User: What chemical problem does this site on Polyamine-modulated factor 1 pose for a 94-residue helical minibinder?

Target: MEAEAVPSTSGVSSGSEQPGAAETPGRLLIFNTLVDKFLEGLVDAGSYQRFARCYKKFYKLQPELTRGIYDQFVAQLHSSIKAEIQEIKEEGNLEALLDSLDKMEKEATTETEIPW

Starting binder: MSSEELRRRLRERLRRAAEDPNITLMEYIREVLLVFAEAAKGMSKEEYVEFKVEIMADAVGEEGIRLGGSPEEGEELKRRKLREIKKAYREFMQ

Predicted structure:
Amino acid sequence: MEAEAVPSTSGVSSGSEQPGAAETPGRLLIFNTLVDKFLEGLVDAGSYQRFARCYKKFYKLQPELTRGIYDQFVAQLHSSIKAEIQEIKEEGNLEALLDSLDKMEKEATTETEIPW
Amino acid sequence: MSSEELRRRLRERLRRAAEDPNITLMEYIREVLLVFAEAAKGMSKEEYVEFKVEIMADAVGEEGIRLGGSPEEGEELKRRKLREIKKAYREFMQ
């Protein structure tokens, strides 16, 4: 309870997880974060301006409806890409493999630096 | 295989996908994600982050050009995305 300003958020807890993980992010966390940033960039690249340009006649006649269609298209695209990411993770057992690689890399570093 | 050779092969794989006139947006995205997975398996974490940062920035810029943007617009998208990715990575490392 103490340090509650912090605690209420940190959950103090010893529910604290492995403290070192935050300073040395795992391969899976890096993968997921960078994939999320990639998706944001693709949505930016396929901006509404380009969408409206492709459907210029419709945009001029019904601009508000055109925006609604764009928003629905982006949501559906985002959902489809998320499903692809999940399929890739499952197809190769990627999460377990990346975690295993992190463990092997950590053990090799420890073995090299501290003989035992 | 060395990580340099792996980087070259993965960049070539993406270049072929980007140059394919019949590739759909989802197929291209799948190729990028598969390349990220292969890099994550075959490179050190630092090499992997550097590789992914550049590939992601390039992919975003290429999609901007593919969707009818100018080459200058594609370059601006690449620079902006690269800054965002590097910022996110630094926040992980604190």

Model: The site is mostly helical and mixes hydrophobic side chains with charged ones. A binder has to shield the oily groups from water while leaving the charges solvated or paired. Every structure here is a prediction, and each verdict on binding is drawn from those models, with no measurement behind it.

User: The first step pairs K45Q in the binder's third helix with E73I in its fourth. What happens?

Model: The pair is predicted to be harmful. Each mutation removes a charge, but neither the start nor the variant is placed reliably on the target, so contacts cannot explain the result. The start remains the parent sequence, the design on which the next step builds.

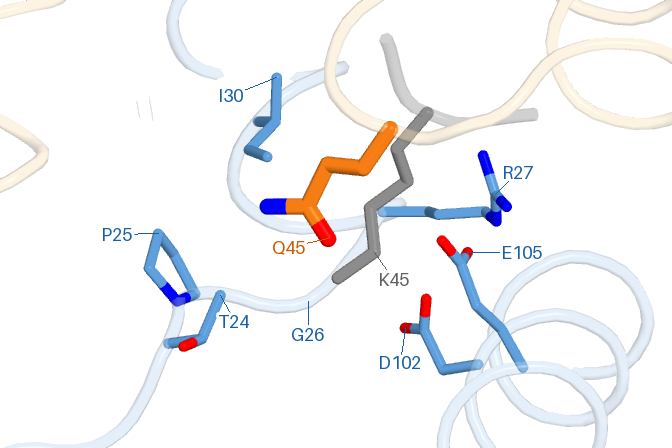
Binder mutation K45Q with target residues including P25, R27 and D102; the old side chain is gray, the new one orange and the target's residues blue. Here and below, any dashes link polar atoms that lie close in one sampled model; a bond that most other predictions lack is treated as absent in the text.

User: What about G64L in the third helix?

Model: The prediction is essentially unchanged. Leucine generally suits a helix better than glycine and adds nonpolar surface, but the binder's placement stays uncertain, and the mutation is not kept.

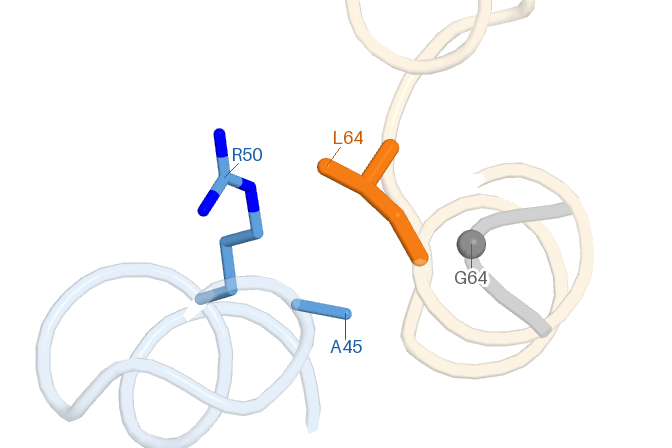
Binder mutation G64L with target A45 and R50.

User: And Y48I, in the same helix?

Model: It is predicted to be harmless, with no gain. An aromatic ring and its hydroxyl give way to a smaller, branched side chain. There is still no dependable complex to interpret, and Y48 stays.

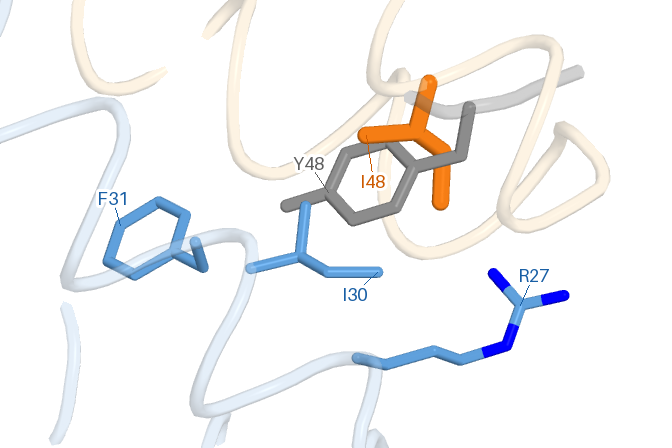
Binder mutation Y48I with target R27, I30 and F31.

User: What does E63V do in that helix?

Model: The modelled interface improves. The binder now takes a defined position, with V63 resting against target L42. A likely reason is that valine can cover a leucine without the cost of stripping water from a carboxylate. E63V joins the parent sequence.

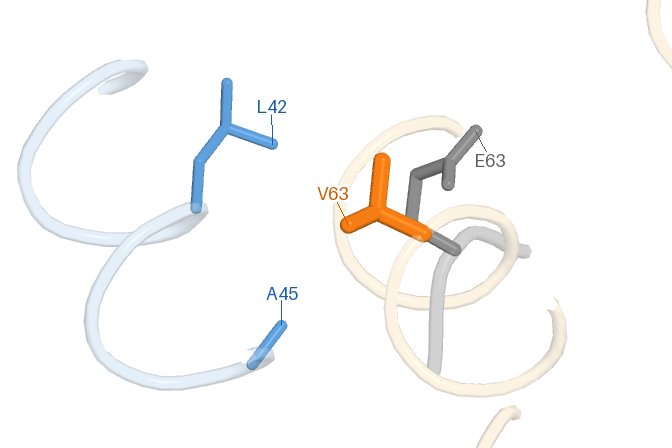
Binder mutation E63V with target L42 and A45.

User: How does M26N, in the second helix, fare?

Model: This variant is less likely to bind, by the model. Binder M26 lies against target S80 and I81, whereas asparagine only grazes S80. The shorter, polar side chain probably cannot cover the isoleucine as methionine does, and M26 is retained.

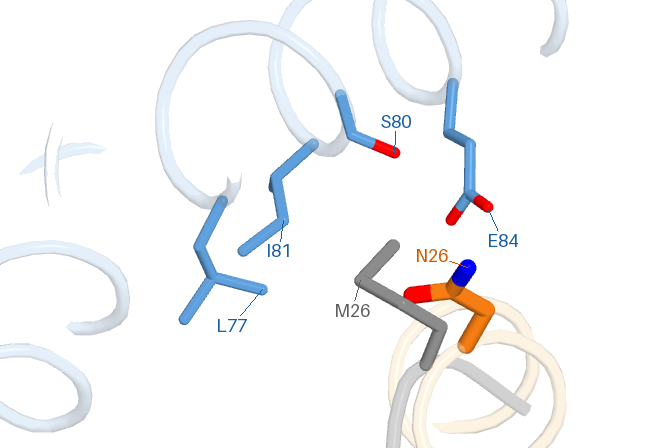
Binder mutation M26N with target L77, S80, I81 and E84.

User: And L25E, right beside it?

Model: The modelled interaction holds about level. Binder L25 only brushes target L77, and glutamate finds no lasting partner, so there seems to be little to lose here. The binder's own L77 also slips away from target R50. The parent sequence keeps L25.

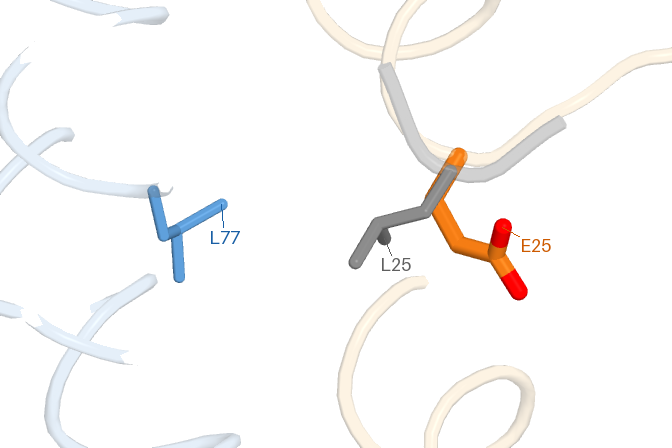
Binder mutation L25E with target L77.

User: What comes of K52L in the third helix?

Model: The modelled interaction gets much stronger. Both side chains sit against target L34, so the gain plausibly comes from making that contact without bringing a charge to a hydrophobic surface.

Elsewhere, binder F36 shifts from target F31 to V35, and binder L77 leaves target R50. Binder E84 also no longer sits close to the like-charged target D44, which may help. K52L is carried forward alongside E63V.

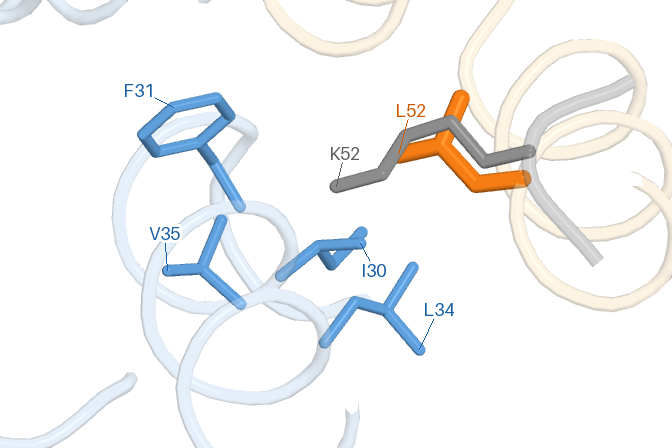
Binder mutation K52L with target I30, F31, L34 and V35.

User: Suppose I29Q in the second helix comes with Y48P in the third?

Model: The modelled interface deteriorates sharply. Glutamine still meets target L42 and I81, as isoleucine does, but sets a polar amide against them. Proline gives up the tyrosine's contact with target I30 and may distort the helix.

Binder M26 also loses target I81, binder M56 loses target L34, and binder K45 loses its hydrogen bond to the backbone of target P25. The blame cannot be divided between the mutations, and neither is kept.

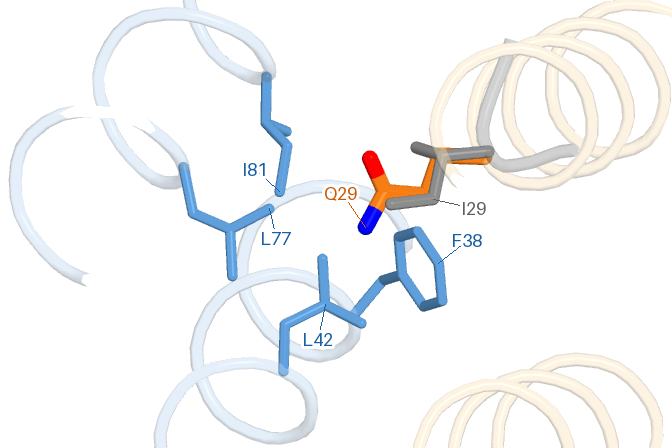
Binder mutation I29Q with target F38, L42, L77 and I81.

User: What about V32M in the second helix?

Model: By the model, this variant is far less likely to bind. Methionine touches target F38, as valine does, but its neighbours rearrange. Binder L33 and F36 both lose that ring, and F36 also loses target V35. New contacts from binder L25, M26 and I29 do not compensate. The longer side chain probably crowds a close fit, so matching hydrophobicity is not enough. V32 stays.

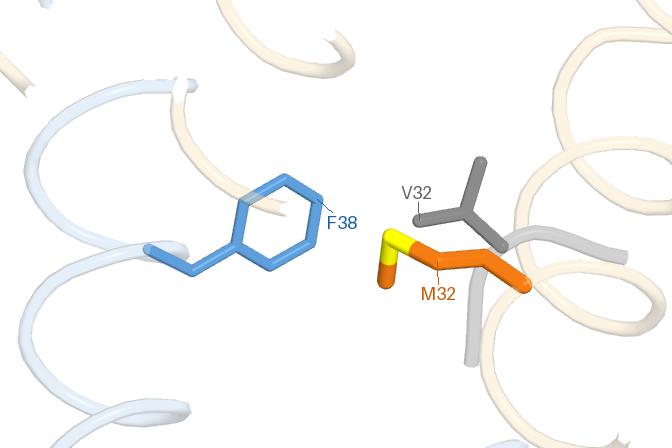
Binder mutation V32M with target F38.

User: How do K45S and L67Q, both in the third helix, turn out?

Model: Together they are predicted to be very harmful. Binder K45 hydrogen-bonds to the backbone of target P25, lies along R27 and I30, and forms a salt bridge with D102. Serine replaces all this with a hydrogen bond to target E105.

Binder L67 rests on target F73, while glutamine only skims G46, R50, C54 and F73. Binder R30 also stops packing against target E84. Either mutation could account for the decline, and both are dropped.

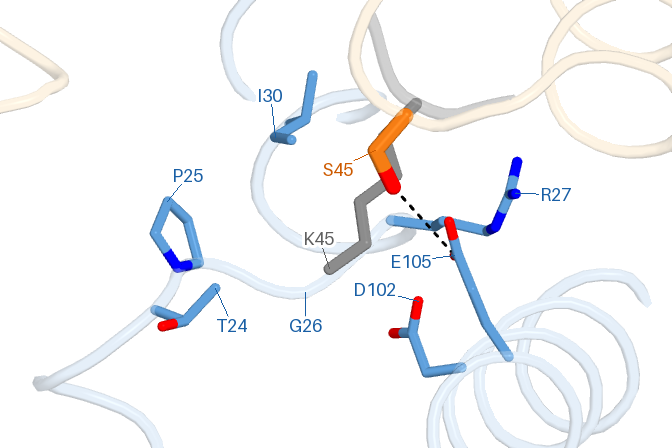
Binder mutation K45S with target residues including P25, R27, I30, D102 and E105.

User: What does K81M do in the fourth helix?

Model: The design is about as likely to bind as before, by the model. Lysine lies against target G41, while methionine reaches K37 and F38, and binder E73 gains a salt bridge with target R50. These new contacts bring no net benefit, so K81 remains.

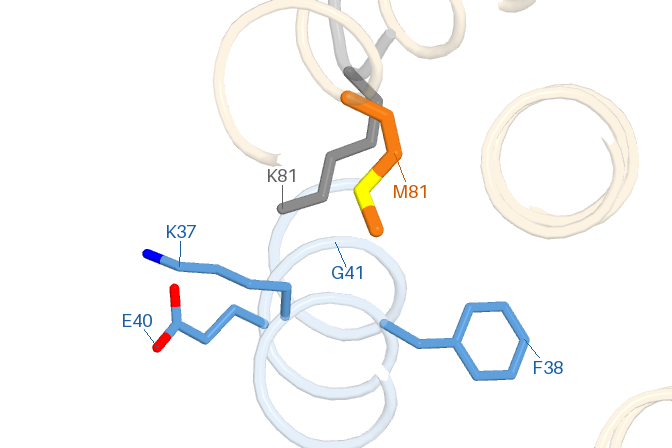
Binder mutation K81M with target K37, F38, E40 and G41.

User: And G64L on this parent sequence, together with Y89M in the fourth helix?

Model: The combination is predicted to be helpful. Glycine scarcely reaches target A45 and R50, whereas leucine settles against both. Binder Y89 has no stable partner on the target, but methionine meets T33 and L34. Binder F36 also gains target F31 and L34, and binder L77 gains target D44, though binder L33 loses target I88.

Broader nonpolar coverage is a reasonable explanation. The earlier G64L step used a different parent sequence with no reliable placement, so it cannot tell us which mutation matters here. Both are carried forward.

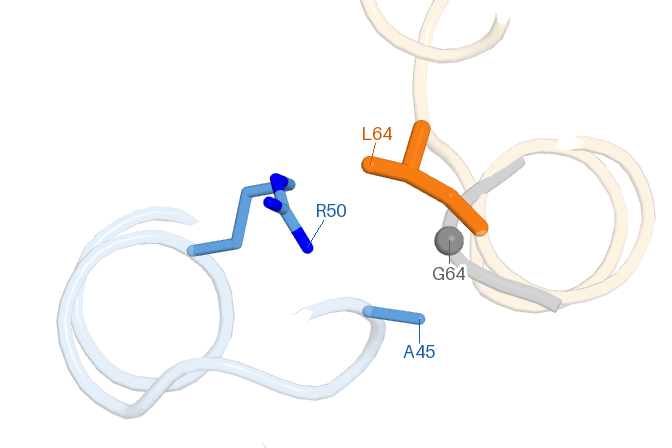
Binder mutation G64L beside target A45 and R50.

User: What if F36M in the second helix is combined with Y48I?

Model: The modelled interface comes out about even. Methionine keeps target L34 and V35 but loses F38 and F31, the latter now met by binder A37. Isoleucine still touches target R27, but lacks the tyrosine's hydrogen bond to that residue's backbone and its contacts with I30 and L34.

Backbone hydrogen bonds from binder A40 and M43 to target R27 also go, as does the salt bridge from binder R30 to target E91. The contacts do not explain why these losses cost so little. Neither mutation is adopted.

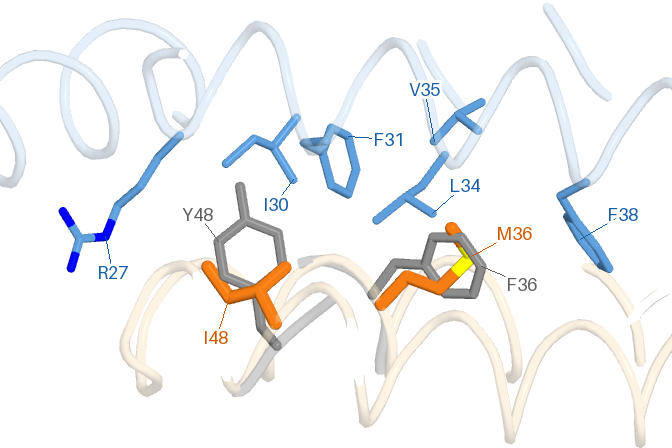
Binder mutations F36M and Y48I with target R27, I30, F31, L34, V35 and F38.

User: How about M56I in the third helix with K87E in the fourth?

Model: This step is predicted to be harmless. Isoleucine covers target L34, K37 and F38 just as methionine does, although binder A59 loses F38. Binder position 87 makes no lasting target contact with either charge, which probably explains its tolerance. The parent sequence is unchanged.

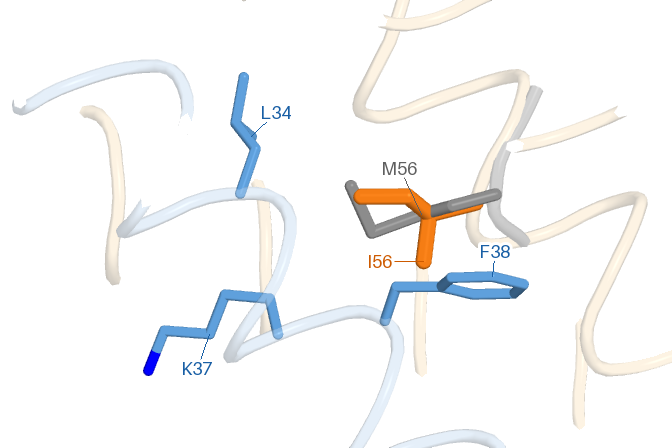
Binder mutation M56I with target L34, K37 and F38.

User: What follows from A37V in the second helix plus L64Y in the third?

Model: The modelled interaction gets weaker. Valine makes fuller contact with target F31 and L94 than alanine does, and tyrosine keeps the leucine's partners, target A45 and R50. However, binder R30 loses its salt bridge to target E87, binder A40 leaves target L98, and binder L77 leaves target D44, while binder L33 and K81 gain contacts. Extra bulk at either position may shift the helices. Both mutations are set aside.

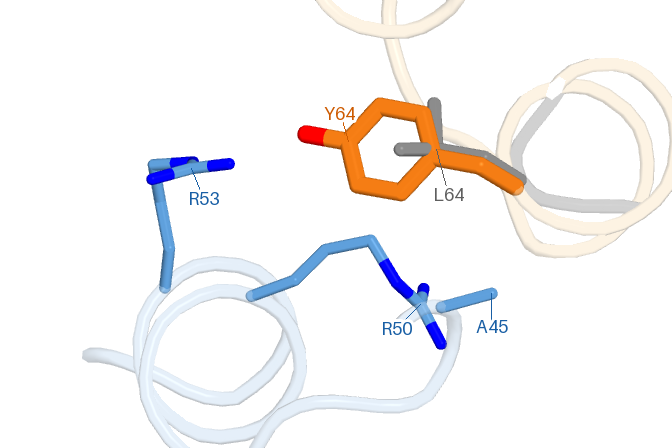
Binder mutation L64Y with target A45, R50 and R53.

User: And K41R in the second helix?

Model: Predicted binding hardly moves. Both long, positive side chains lie against target L94 and L97, presumably through their hydrocarbon stems. Binder R30 loses its salt bridge to target E91 at no evident cost. K41 stays.

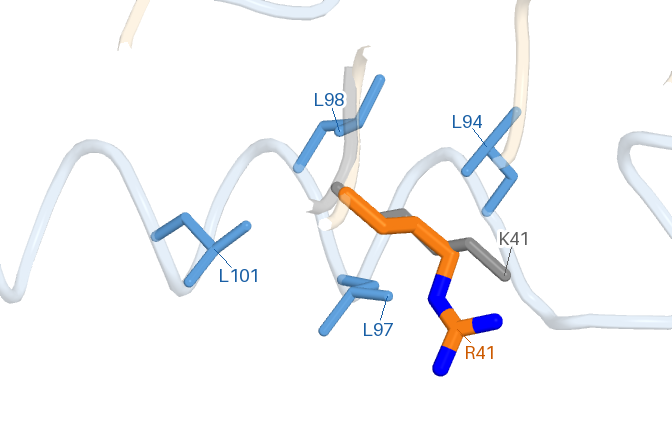
Binder mutation K41R with target L94, L97, L98 and L101.

User: What does A59S do in the third helix?

Model: It is predicted to be neutral. Alanine sits against target F38 and serine only brushes it, which suggests that this small contact contributes little. The mutation is not kept.

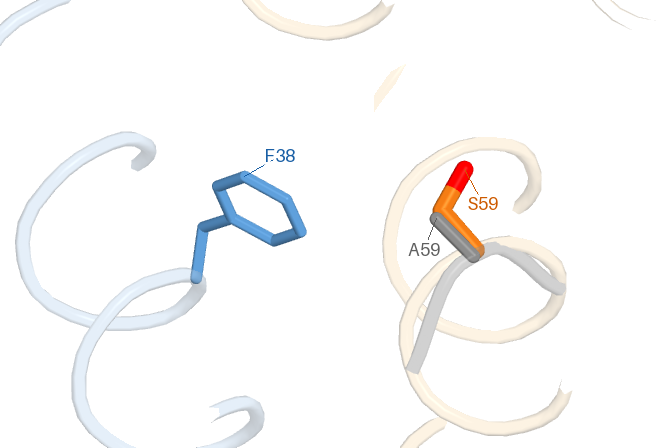
Binder mutation A59S with target F38.

User: Which design comes out best overall?

Model: It is the one carrying K52L, E63V, G64L and Y89M. By the model, it is far more likely to bind than the start, and its interface is predicted with confidence.

Final binder: MSSEELRRRLRERLRRAAEDPNITLMEYIREVLLVFAEAAKGMSKEEYVEFLVEIMADAVGEVLIRLGGSPEEGEELKRRKLREIKKAMREFMQ

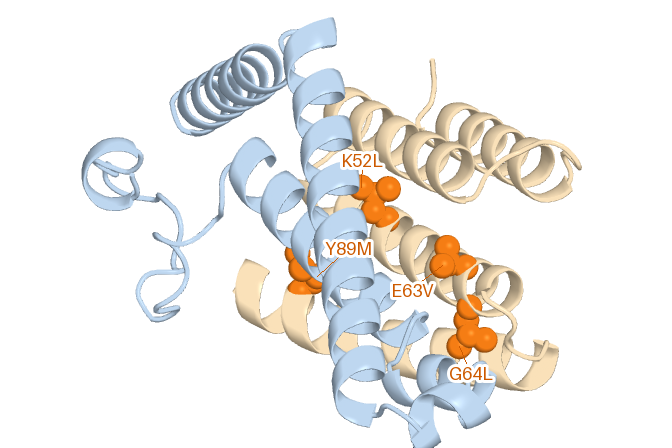
The whole final complex, with the target pale blue, the binder pale orange and the side chains that differ from the start as orange spheres.

User: So what does this target want from a binder?

Model: The predictions favor a well-fitted hydrophobic face over target L34, F38, L42 and I81. The clearest evidence is for leucine at binder position 52 and valine at 63 in place of charged residues, a compact valine at 32, and methionine at 26. Binder L64 and M89 are supported as a pair, extending that face toward target A45 and T33.

Around this core, the modelled complex pairs binder K45 with target D102, binder R30 with target E84, E87 and E91, and binder R80 and K81 with target D44, although K81 appears replaceable. Keeping the binder's long, positive K45 and nonpolar I29 and L67 looks prudent, but each is changed only alongside another mutation.

The predictions argue against charged or polar groups at the main hydrophobic contacts and against extra length at binder position 32. Less certainly, they disfavor proline at 48 and added bulk at 37 and 64 together. Binder positions 25, 41, 59 and 87 tolerate the changes tried, and 36, 48 and 56 accept other nonpolar side chains that fit a helix.